Tuning a nanobody against a GntR family regulator

The nanobody covers a mostly helical surface of its target, a DNA-binding GntR family transcriptional regulator from Actinomycetes. There, a nonpolar patch of leucine, cysteine and alanine lies among acidic side chains and arginines.

Target sequence: MPTSQTSPKASRKVPRKSTQKATGVARCLAEIRRMIATGELLPGQKVHQAELAAQLDMSRIPVREALSTLQAEGVLVHKPNTGFTVGRFSSEDLSEIYLMRRLLETEIIRSIDLATVDADELDRLDGCLDALSPADEPDAYQSANLDFHFRLFEYSALTLVRQEVSRLWYMSSFYRSLYLDQETATLQVHDAHQRIIQAVRDQDVDALIAASDAHRAATEELVIRRLGRSRPR

Starting nanobody: QWQLVESGGGLVQAGGSLRLSCTASGFTDEILLMGWYRQTAGNEREWVAFINSYGSTFYADSVKGRFTISRDNAKNTVYLQMNSLKPEDTAVYYCAAKVDRGGEHETYWGQGTPVTVSS

Predicted structure:
Amino acid sequence: MPTSQTSPKASRKVPRKSTQKATGVARCLAEIRRMIATGELLPGQKVHQAELAAQLDMSRIPVREALSTLQAEGVLVHKPNTGFTVGRFSSEDLSEIYLMRRLLETEIIRSIDLATVDADELDRLDGCLDALSPADEPDAYQSANLDFHFRLFEYSALTLVRQEVSRLWYMSSFYRSLYLDQETATLQVHDAHQRIIQAVRDQDVDALIAASDAHRAATEELVIRRLGRSRPR
Amino acid sequence: QWQLVESGGGLVQAGGSLRLSCTASGFTDEILLMGWYRQTAGNEREWVAFINSYGSTFYADSVKGRFTISRDNAKNTVYLQMNSLKPEDTAVYYCAAKVDRGGEHETYWGQGTPVTVSS
Repeated sequence: MPTSQTSPKASRKVPRKSTQKATGVARCLAEIRRMIATGELLPGQKVHQAELAAQLDMSRIPVREALSTLQAEGVLVHKPNTGFTVGRFSSEDLSEIYLMRRLLETEIIRSIDLATVDADELDRLDGCLDALSPADEPDAYQSANLDFHFRLFEYSALTLVRQEVSRLWYMSSFYRSLYLDQETATLQVHDAHQRIIQAVRDQDVDALIAASDAHRAATEELVIRRLGRSRPR
Repeated sequence: QWQLVESGGGLVQAGGSLRLSCTASGFTDEILLMGWYRQTAGNEREWVAFINSYGSTFYADSVKGRFTISRDNAKNTVYLQMNSLKPEDTAVYYCAAKVDRGGEHETYWGQGTPVTVSS
């Protein structure tokens, strides 16, 4: 019976106008992040809303919402009479981001009943990540890495803490994308994830915290080292 | 033995939509990711979108917000809904499956389906 579209459960949720707006916002977020990562927009440079809207062939409403989202994430700064400009990224700010991530992620982990975690799912998510090439599919690699970590965090009932960790994670990942090459940024990620998975299988909260700390700290050290070399003393 | 069969390509005006499908069959190893690459003449294949078996979706920056990938596990089929198409989306679109074979990862390719977006 070639009627694959007659009664699929996935299709009963017809997209709404808010979904179409969110799609436009997602396009704009991705484009601005790409422009910063490639150097088309430099730290301190003004982001011109009308030019961006024209470039993306979209109205100003989703563009303005995307700019506000990036401001909330610390990627852009809103200045009176100037509008939105690209943030200036400092090692002091990065260290505070990682401090907050360490403290909050530890509380998330302590709140998880590890007996309820599907460790096999985490392992398959890590397999998906390991199957991706950071050079050939960089956005997929980054997204798959987030998917792995946030699948674990979703077992926590600390909803507000998870929302804040998500924000901090995007901020720190953005610093990483600016200062580390793909090879360096992905070094030993699979090994680190396998240690996290093993700690979950062992239901060993202290081992899970230690594995998470080591994984996070390794990335932070590399980014801060590159930031220090890039700045005058 | 294994197959990746694409369909749904064609000619469309800029701003229009197309829906691609790809059905996988005959794979004995676990398929970790299915999705799409595209290729223009004289260039390397460019990744477009992936979906994993848990429904997580991944997109290249150039298509985010315009393309949507989805999966029908019962039919082992993935779909790529392409909206707001632009002339630069003109390419041959290849279904791809990334497979775990004994701890090694391999990518398998479909035959390709041409998409042309006229200005």

All structures and binding changes described here are computed predictions, not laboratory observations. Each step mutates the parent, the best design so far. Numbering runs sequentially along each chain rather than by an antibody scheme, and residues are the nanobody's unless assigned to the target.

1. Problem: Gain, loss or no change from F50W? Solution: A predicted gain. Phe50 in CDR2 rests against target Leu132. Tryptophan keeps that contact and adds a hydrogen bond to target Glu137, so its ring NH, which phenylalanine lacks, probably accounts for the benefit. The mutation is kept.

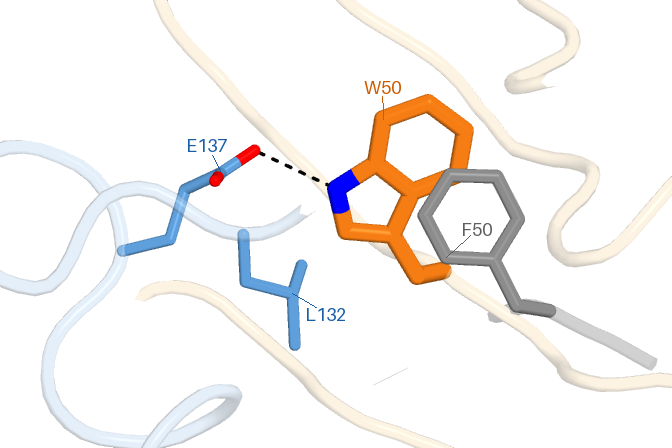
F50W beside target Leu132 and Glu137, with the old side chain gray, the new one orange and target residues blue. Dashes in these pictures mark polar contacts in a single prediction; the description keeps to bonds found in a majority of the models.

2. Problem: Would H105N be a gain or a loss for binding? Solution: A large predicted loss. His105 in CDR3 lies against target Asp130 and Ala131. The asparagine variant cannot be placed reliably on the target, so its contacts offer no explanation. The parent stays.

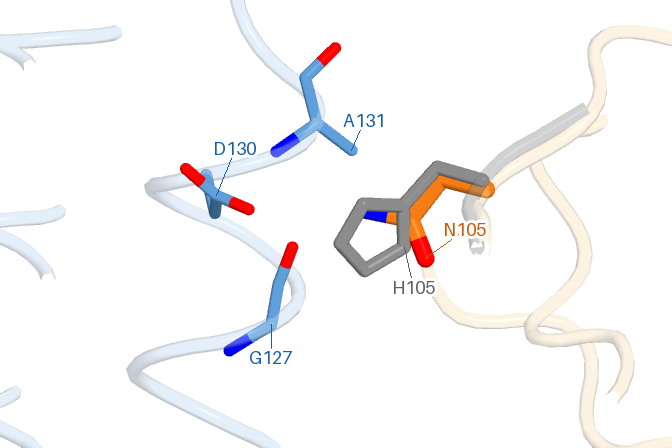
H105N overlaid on the parent's pose, near target Gly127, Asp130 and Ala131.

3. Problem: What word describes the predicted effect of I31L/W50S/Y54R on binding? Solution: Decline, and a steep one. Ile31 in CDR1 has no steady contact, but Trp50 engages target Leu132 and Glu137, and Tyr54 in CDR2 covers target Glu121, Arg124 and Leu125. The variant has no dependable pose and is dropped. Losing aromatic rings and putting positive charge near target Arg124 could both hurt, though no mutation is isolated.

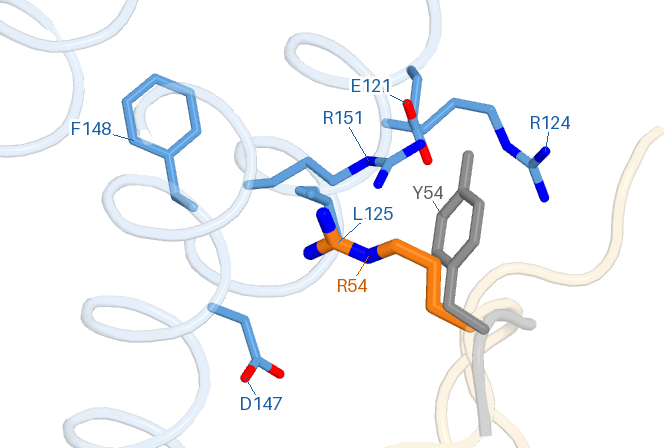
Y54R overlaid on the parent's pose, with target residues including Glu121, Arg124 and Leu125.

4. Problem: How does S56Y change affinity? Solution: It is predicted to lower it sharply. Ser56 in CDR2 hydrogen-bonds to target Asp147, whereas the variant's placement is uncertain. This parent, which is retained, may not accommodate a bulky ring there.

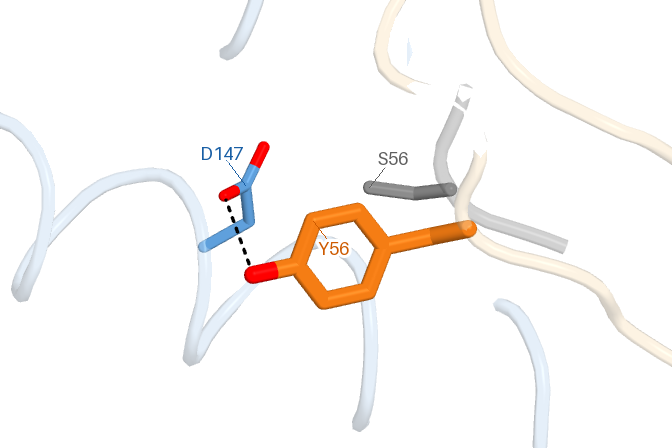
S56Y beside target Asp147.

5. Problem: How is binding affected by E30R/F58I/K98E? Solution: Very negatively, in the model. Glu30 in CDR1 forms a salt bridge with target Arg124, Phe58 in CDR2 covers target Ala140, Ser143 and Ala144, and Lys98 in CDR3 hydrogen-bonds to the backbone of target Ala131. No convincing complex emerges, and the set is discarded. The charge reversals may cause repulsion, but their effects cannot be separated from the loss of the ring.

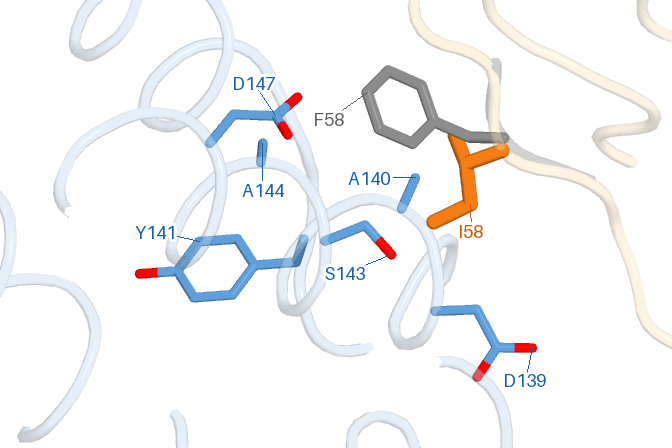
F58I overlaid on the parent's pose, with target residues including Ala140, Ser143 and Ala144.

6. Problem: Where does F58Y/H105I stand relative to the parent? Solution: Far behind in predicted binding. Phe58 gains a hydroxyl near target Ala140, Ser143 and Ala144, while position 105 turns nonpolar beside target Asp130. Without a trustworthy pose or either mutation tested alone, the cause stays open. Neither is kept.

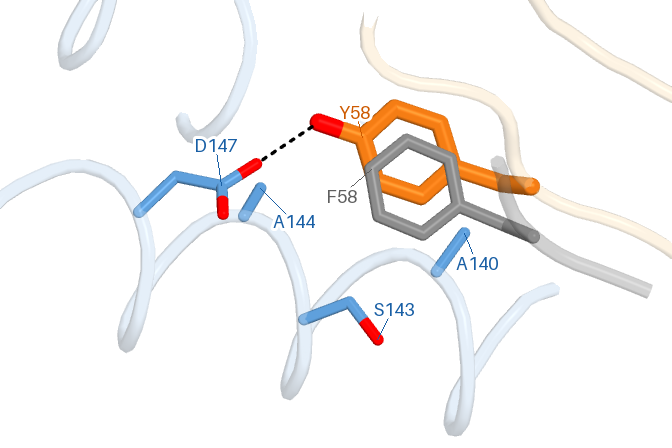
F58Y beside target Ala140, Ser143, Ala144 and Asp147.

7. Problem: Gain, loss or no change from E30D? Solution: A large predicted loss. Glu30 both leans on target Arg124 and pairs with its charge. Aspartate is one carbon shorter, so reach may matter, although the variant's pose is too uncertain to confirm this. Glu30 stays.

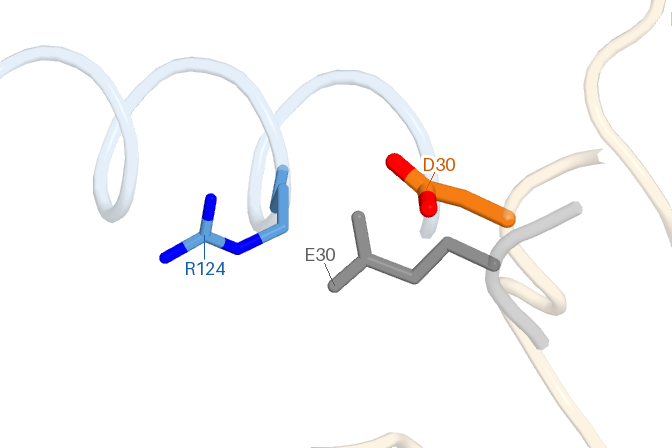
E30D beside target Arg124.

8. Problem: Would S53D/D100K be a gain or a loss? Solution: A computed gain. In CDR2, the hydrogen bond from Ser53 to target Arg124 becomes a salt bridge from Asp53. Position 100 in CDR3 has no steady contact before or after. The nanobody shifts, bringing Asn52 onto target Cys128 and moving Phe58 from target Ala140 to target Leu125 and Asp147, while Trp50 and Tyr54 lose hydrogen bonds. The salt bridge plausibly helps, but Lys100 may also suit this acidic surface. Both are carried forward.

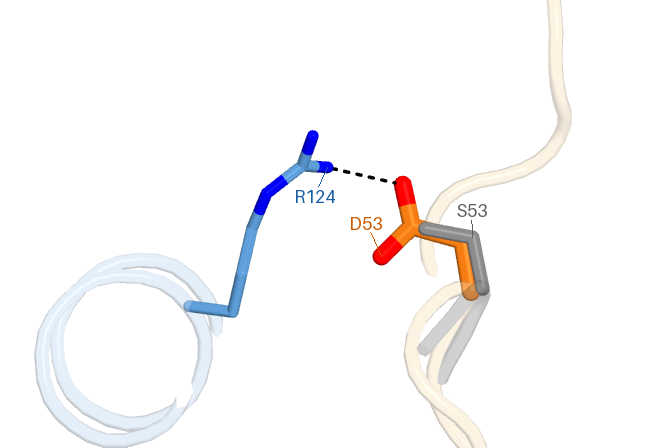
S53D beside target Arg124, with the old nanobody overlaid on the new pose.

9. Problem: What word sums up the predicted binding consequence of F58I? Solution: Decline, by a wide margin. Phe58 now touches target Leu125, Cys128, Ala144 and Asp147, and the variant finds no reliable placement. A smaller, branched side chain probably cannot replace the flat ring. The parent stands.

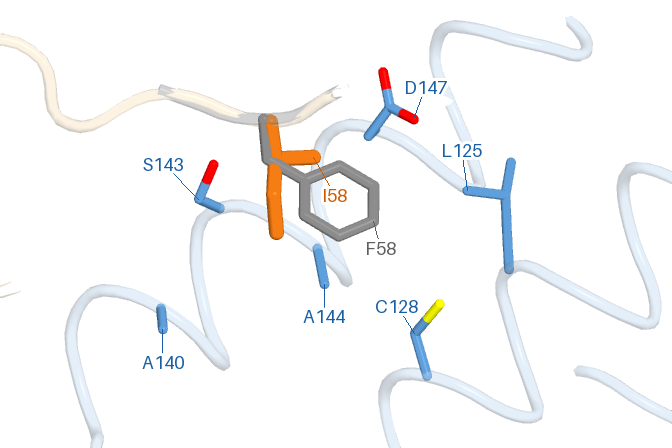
F58I overlaid on the parent's pose, with target residues including Leu125, Cys128, Ala144 and Asp147.

10. Problem: How does S56Y change the current parent's affinity? Solution: It is expected to raise it. Ser56 hydrogen-bonds to target Arg151, whereas Tyr56 hydrogen-bonds to target Glu121 and also lies against target Leu125 and Asp147. The pose shifts, Phe58 leaves that leucine and aspartate, and Trp50 regains its bond to target Glu137. The contrast with step 4 suggests that S53D/D100K lets the ring fit. Tyr56 is kept.

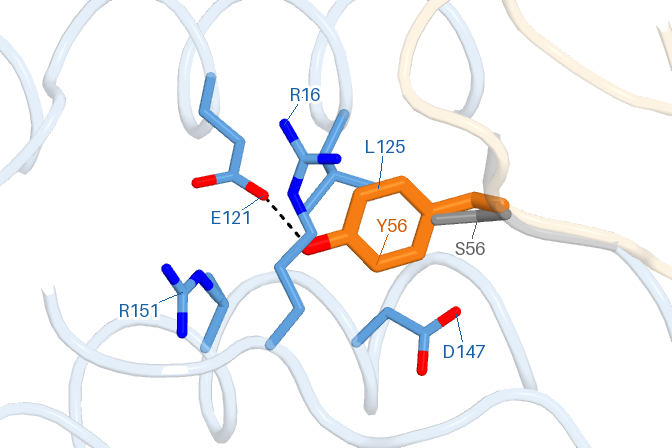
S56Y near target Glu121, Leu125, Asp147 and Arg151, with the old nanobody overlaid on the new pose.

11. Problem: How is binding affected by E30I? Solution: The predicted effect is strongly negative. Isoleucine cannot form the salt bridge between Glu30 and target Arg124. As the pose moves, Asp53 also loses that arginine, and Tyr54 loses a backbone hydrogen bond with target Arg16. Together with step 7, this suggests that both charge and length matter. Glu30 remains.

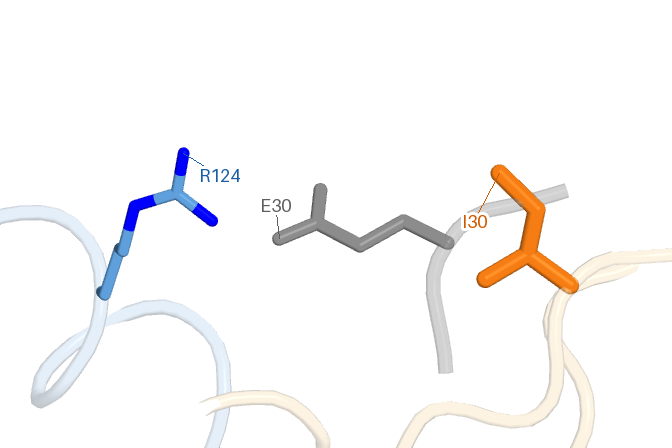
E30I beside target Arg124.

12. Problem: Where does W50F/F58Y/H105N stand against the parent? Solution: Ahead in modelled binding. Phe50 still touches target Leu132 and Glu137 but gives up tryptophan's hydrogen bond. Tyr58 preserves the ring's contacts and adds a hydrogen bond to target Asp147. Where His105 only rests against target Asp130, Asn105 hydrogen-bonds to its side chain and backbone. A shift also brings framework Trp47 and Asp61 to target Asp139. The new polar contacts may explain the gain, but no single mutation earns the credit, and step 2 suggests that Asn105 depends on its surroundings. All three are adopted.

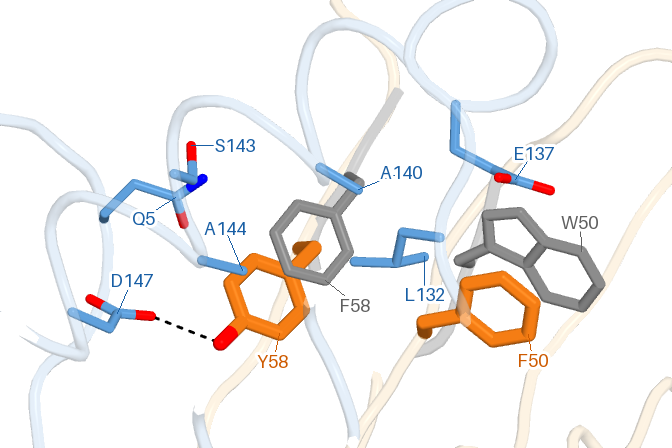
F58Y and W50F with target residues including Leu132, Glu137, Ala144 and Asp147.

13. Problem: Gain, loss or no change from D53N? Solution: A predicted loss. The salt bridge to target Arg124 disappears, and in the shifted pose Tyr56 loses its hydrogen bond to target Glu121. Asparagine is similar in size but neutral, which points to charge as the useful property. Asp53 stays.

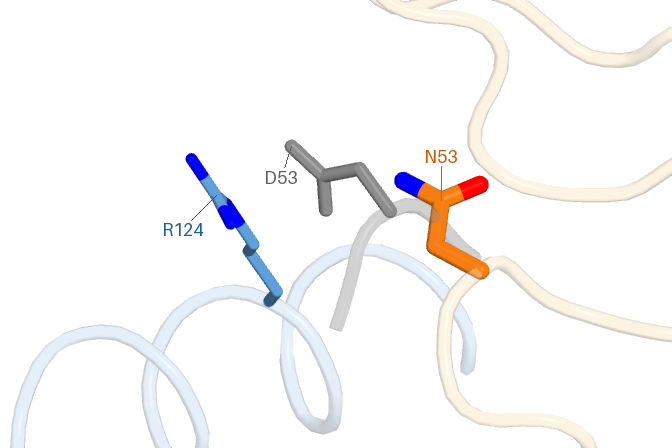
D53N beside target Arg124.

14. Problem: Would D53S/Y56S/Y58F be a gain or a loss? Solution: A large computed loss. Ser53 has no hold on target Arg124, Ser56 trades the ring's contacts for a hydrogen bond to target Asp147, and Phe58 lacks the hydroxyl that bonds to that aspartate. The damage may be shared among these reversions, and none is kept.

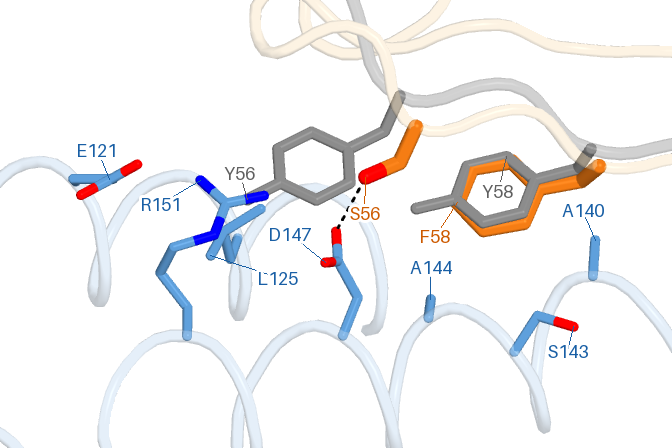
Y58F and Y56S with target residues including Glu121, Leu125, Ala144 and Asp147.

15. Problem: What is the predicted binding consequence of G55E/Y59A? Solution: None, or nearly so. The pose shifts, but these CDR2 positions stay peripheral: residue 55 has no steady partner, and residue 59 only grazes target Asp139 in either form. That probably explains the tolerance. The parent is retained.

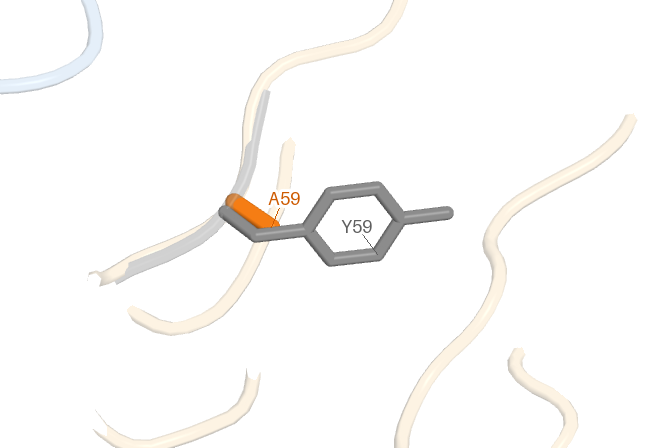
Y59A, with no target residue close enough to be drawn.

16. Problem: How does Y56S change affinity? Solution: It is predicted to lower it greatly. Serine hydrogen-bonds to target Asp147 and Arg151 but gives up tyrosine's contacts with target Glu121 and Leu125. Trp47 and Phe50 also come away from target Glu137, and Tyr58 from target Ala140. The ring appears to help seat the wider interface, and it stays.

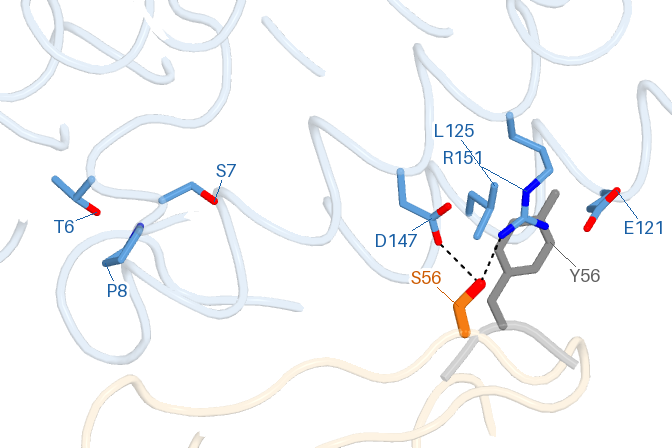
Y56S with target residues including Glu121, Leu125, Asp147 and Arg151.

17. Problem: How is binding affected by F50L? Solution: Hardly at all, by prediction. Phe50 sits against target Leu132 and Glu137, which leucine merely brushes. Close packing here seems dispensable in this parent, which remains unchanged.

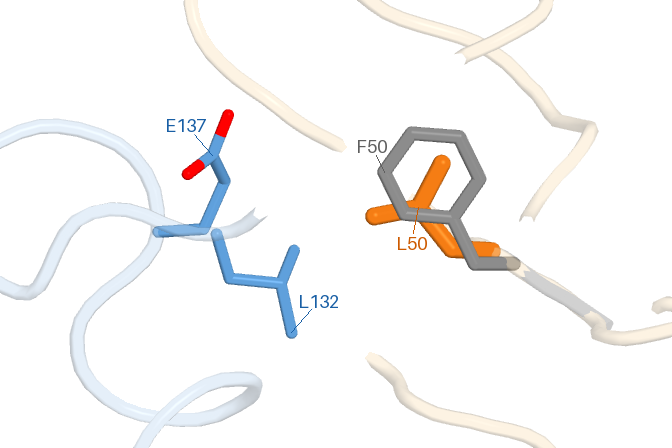
F50L beside target Leu132 and Glu137.

The best design overall comes from step 12. It carries S53D/S56Y/F58Y/D100K/H105N, with position 50 back to phenylalanine. Its interface is confidently modelled, and it is predicted to bind far better than the starting nanobody.

Final nanobody: QWQLVESGGGLVQAGGSLRLSCTASGFTDEILLMGWYRQTAGNEREWVAFINDYGYTYYADSVKGRFTISRDNAKNTVYLQMNSLKPEDTAVYYCAAKVKRGGENETYWGQGTPVTVSS

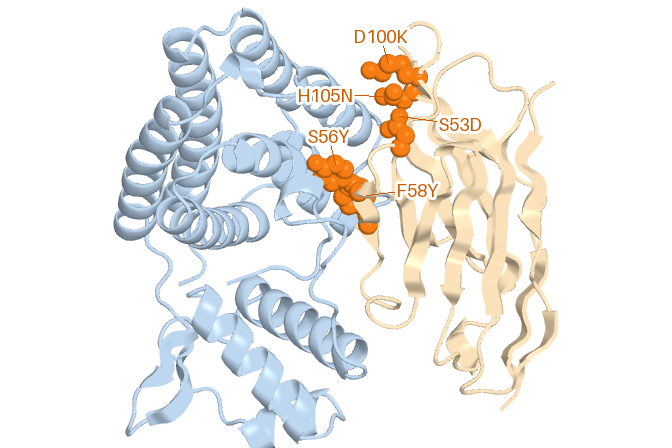
The final complex, with the target pale blue, the nanobody pale orange and side chains that differ from the start as orange spheres.

The predictions favor acidic side chains facing target Arg124: glutamate at 30 and aspartate at 53. They also favor tyrosines at 56 and 58, whose rings cover the helical surface while hydrogen-bonding to target Glu121 and Asp147. In the best design, CDR3 meets the target's acids with basic and polar groups: Lys98 pairs with target Glu137, while Lys100 and Asn105 engage target Asp130, although their separate benefits are not established. Position 50 accepts phenylalanine or leucine there, and G55E/Y59A is tolerated.

The predictions argue against shortening Glu30, removing the charge at 30 or 53, putting isoleucine at 58, or shrinking Tyr56 once it is seated. They also favor keeping the mutations together, since S56Y and H105N each fare badly when introduced alone into an earlier parent.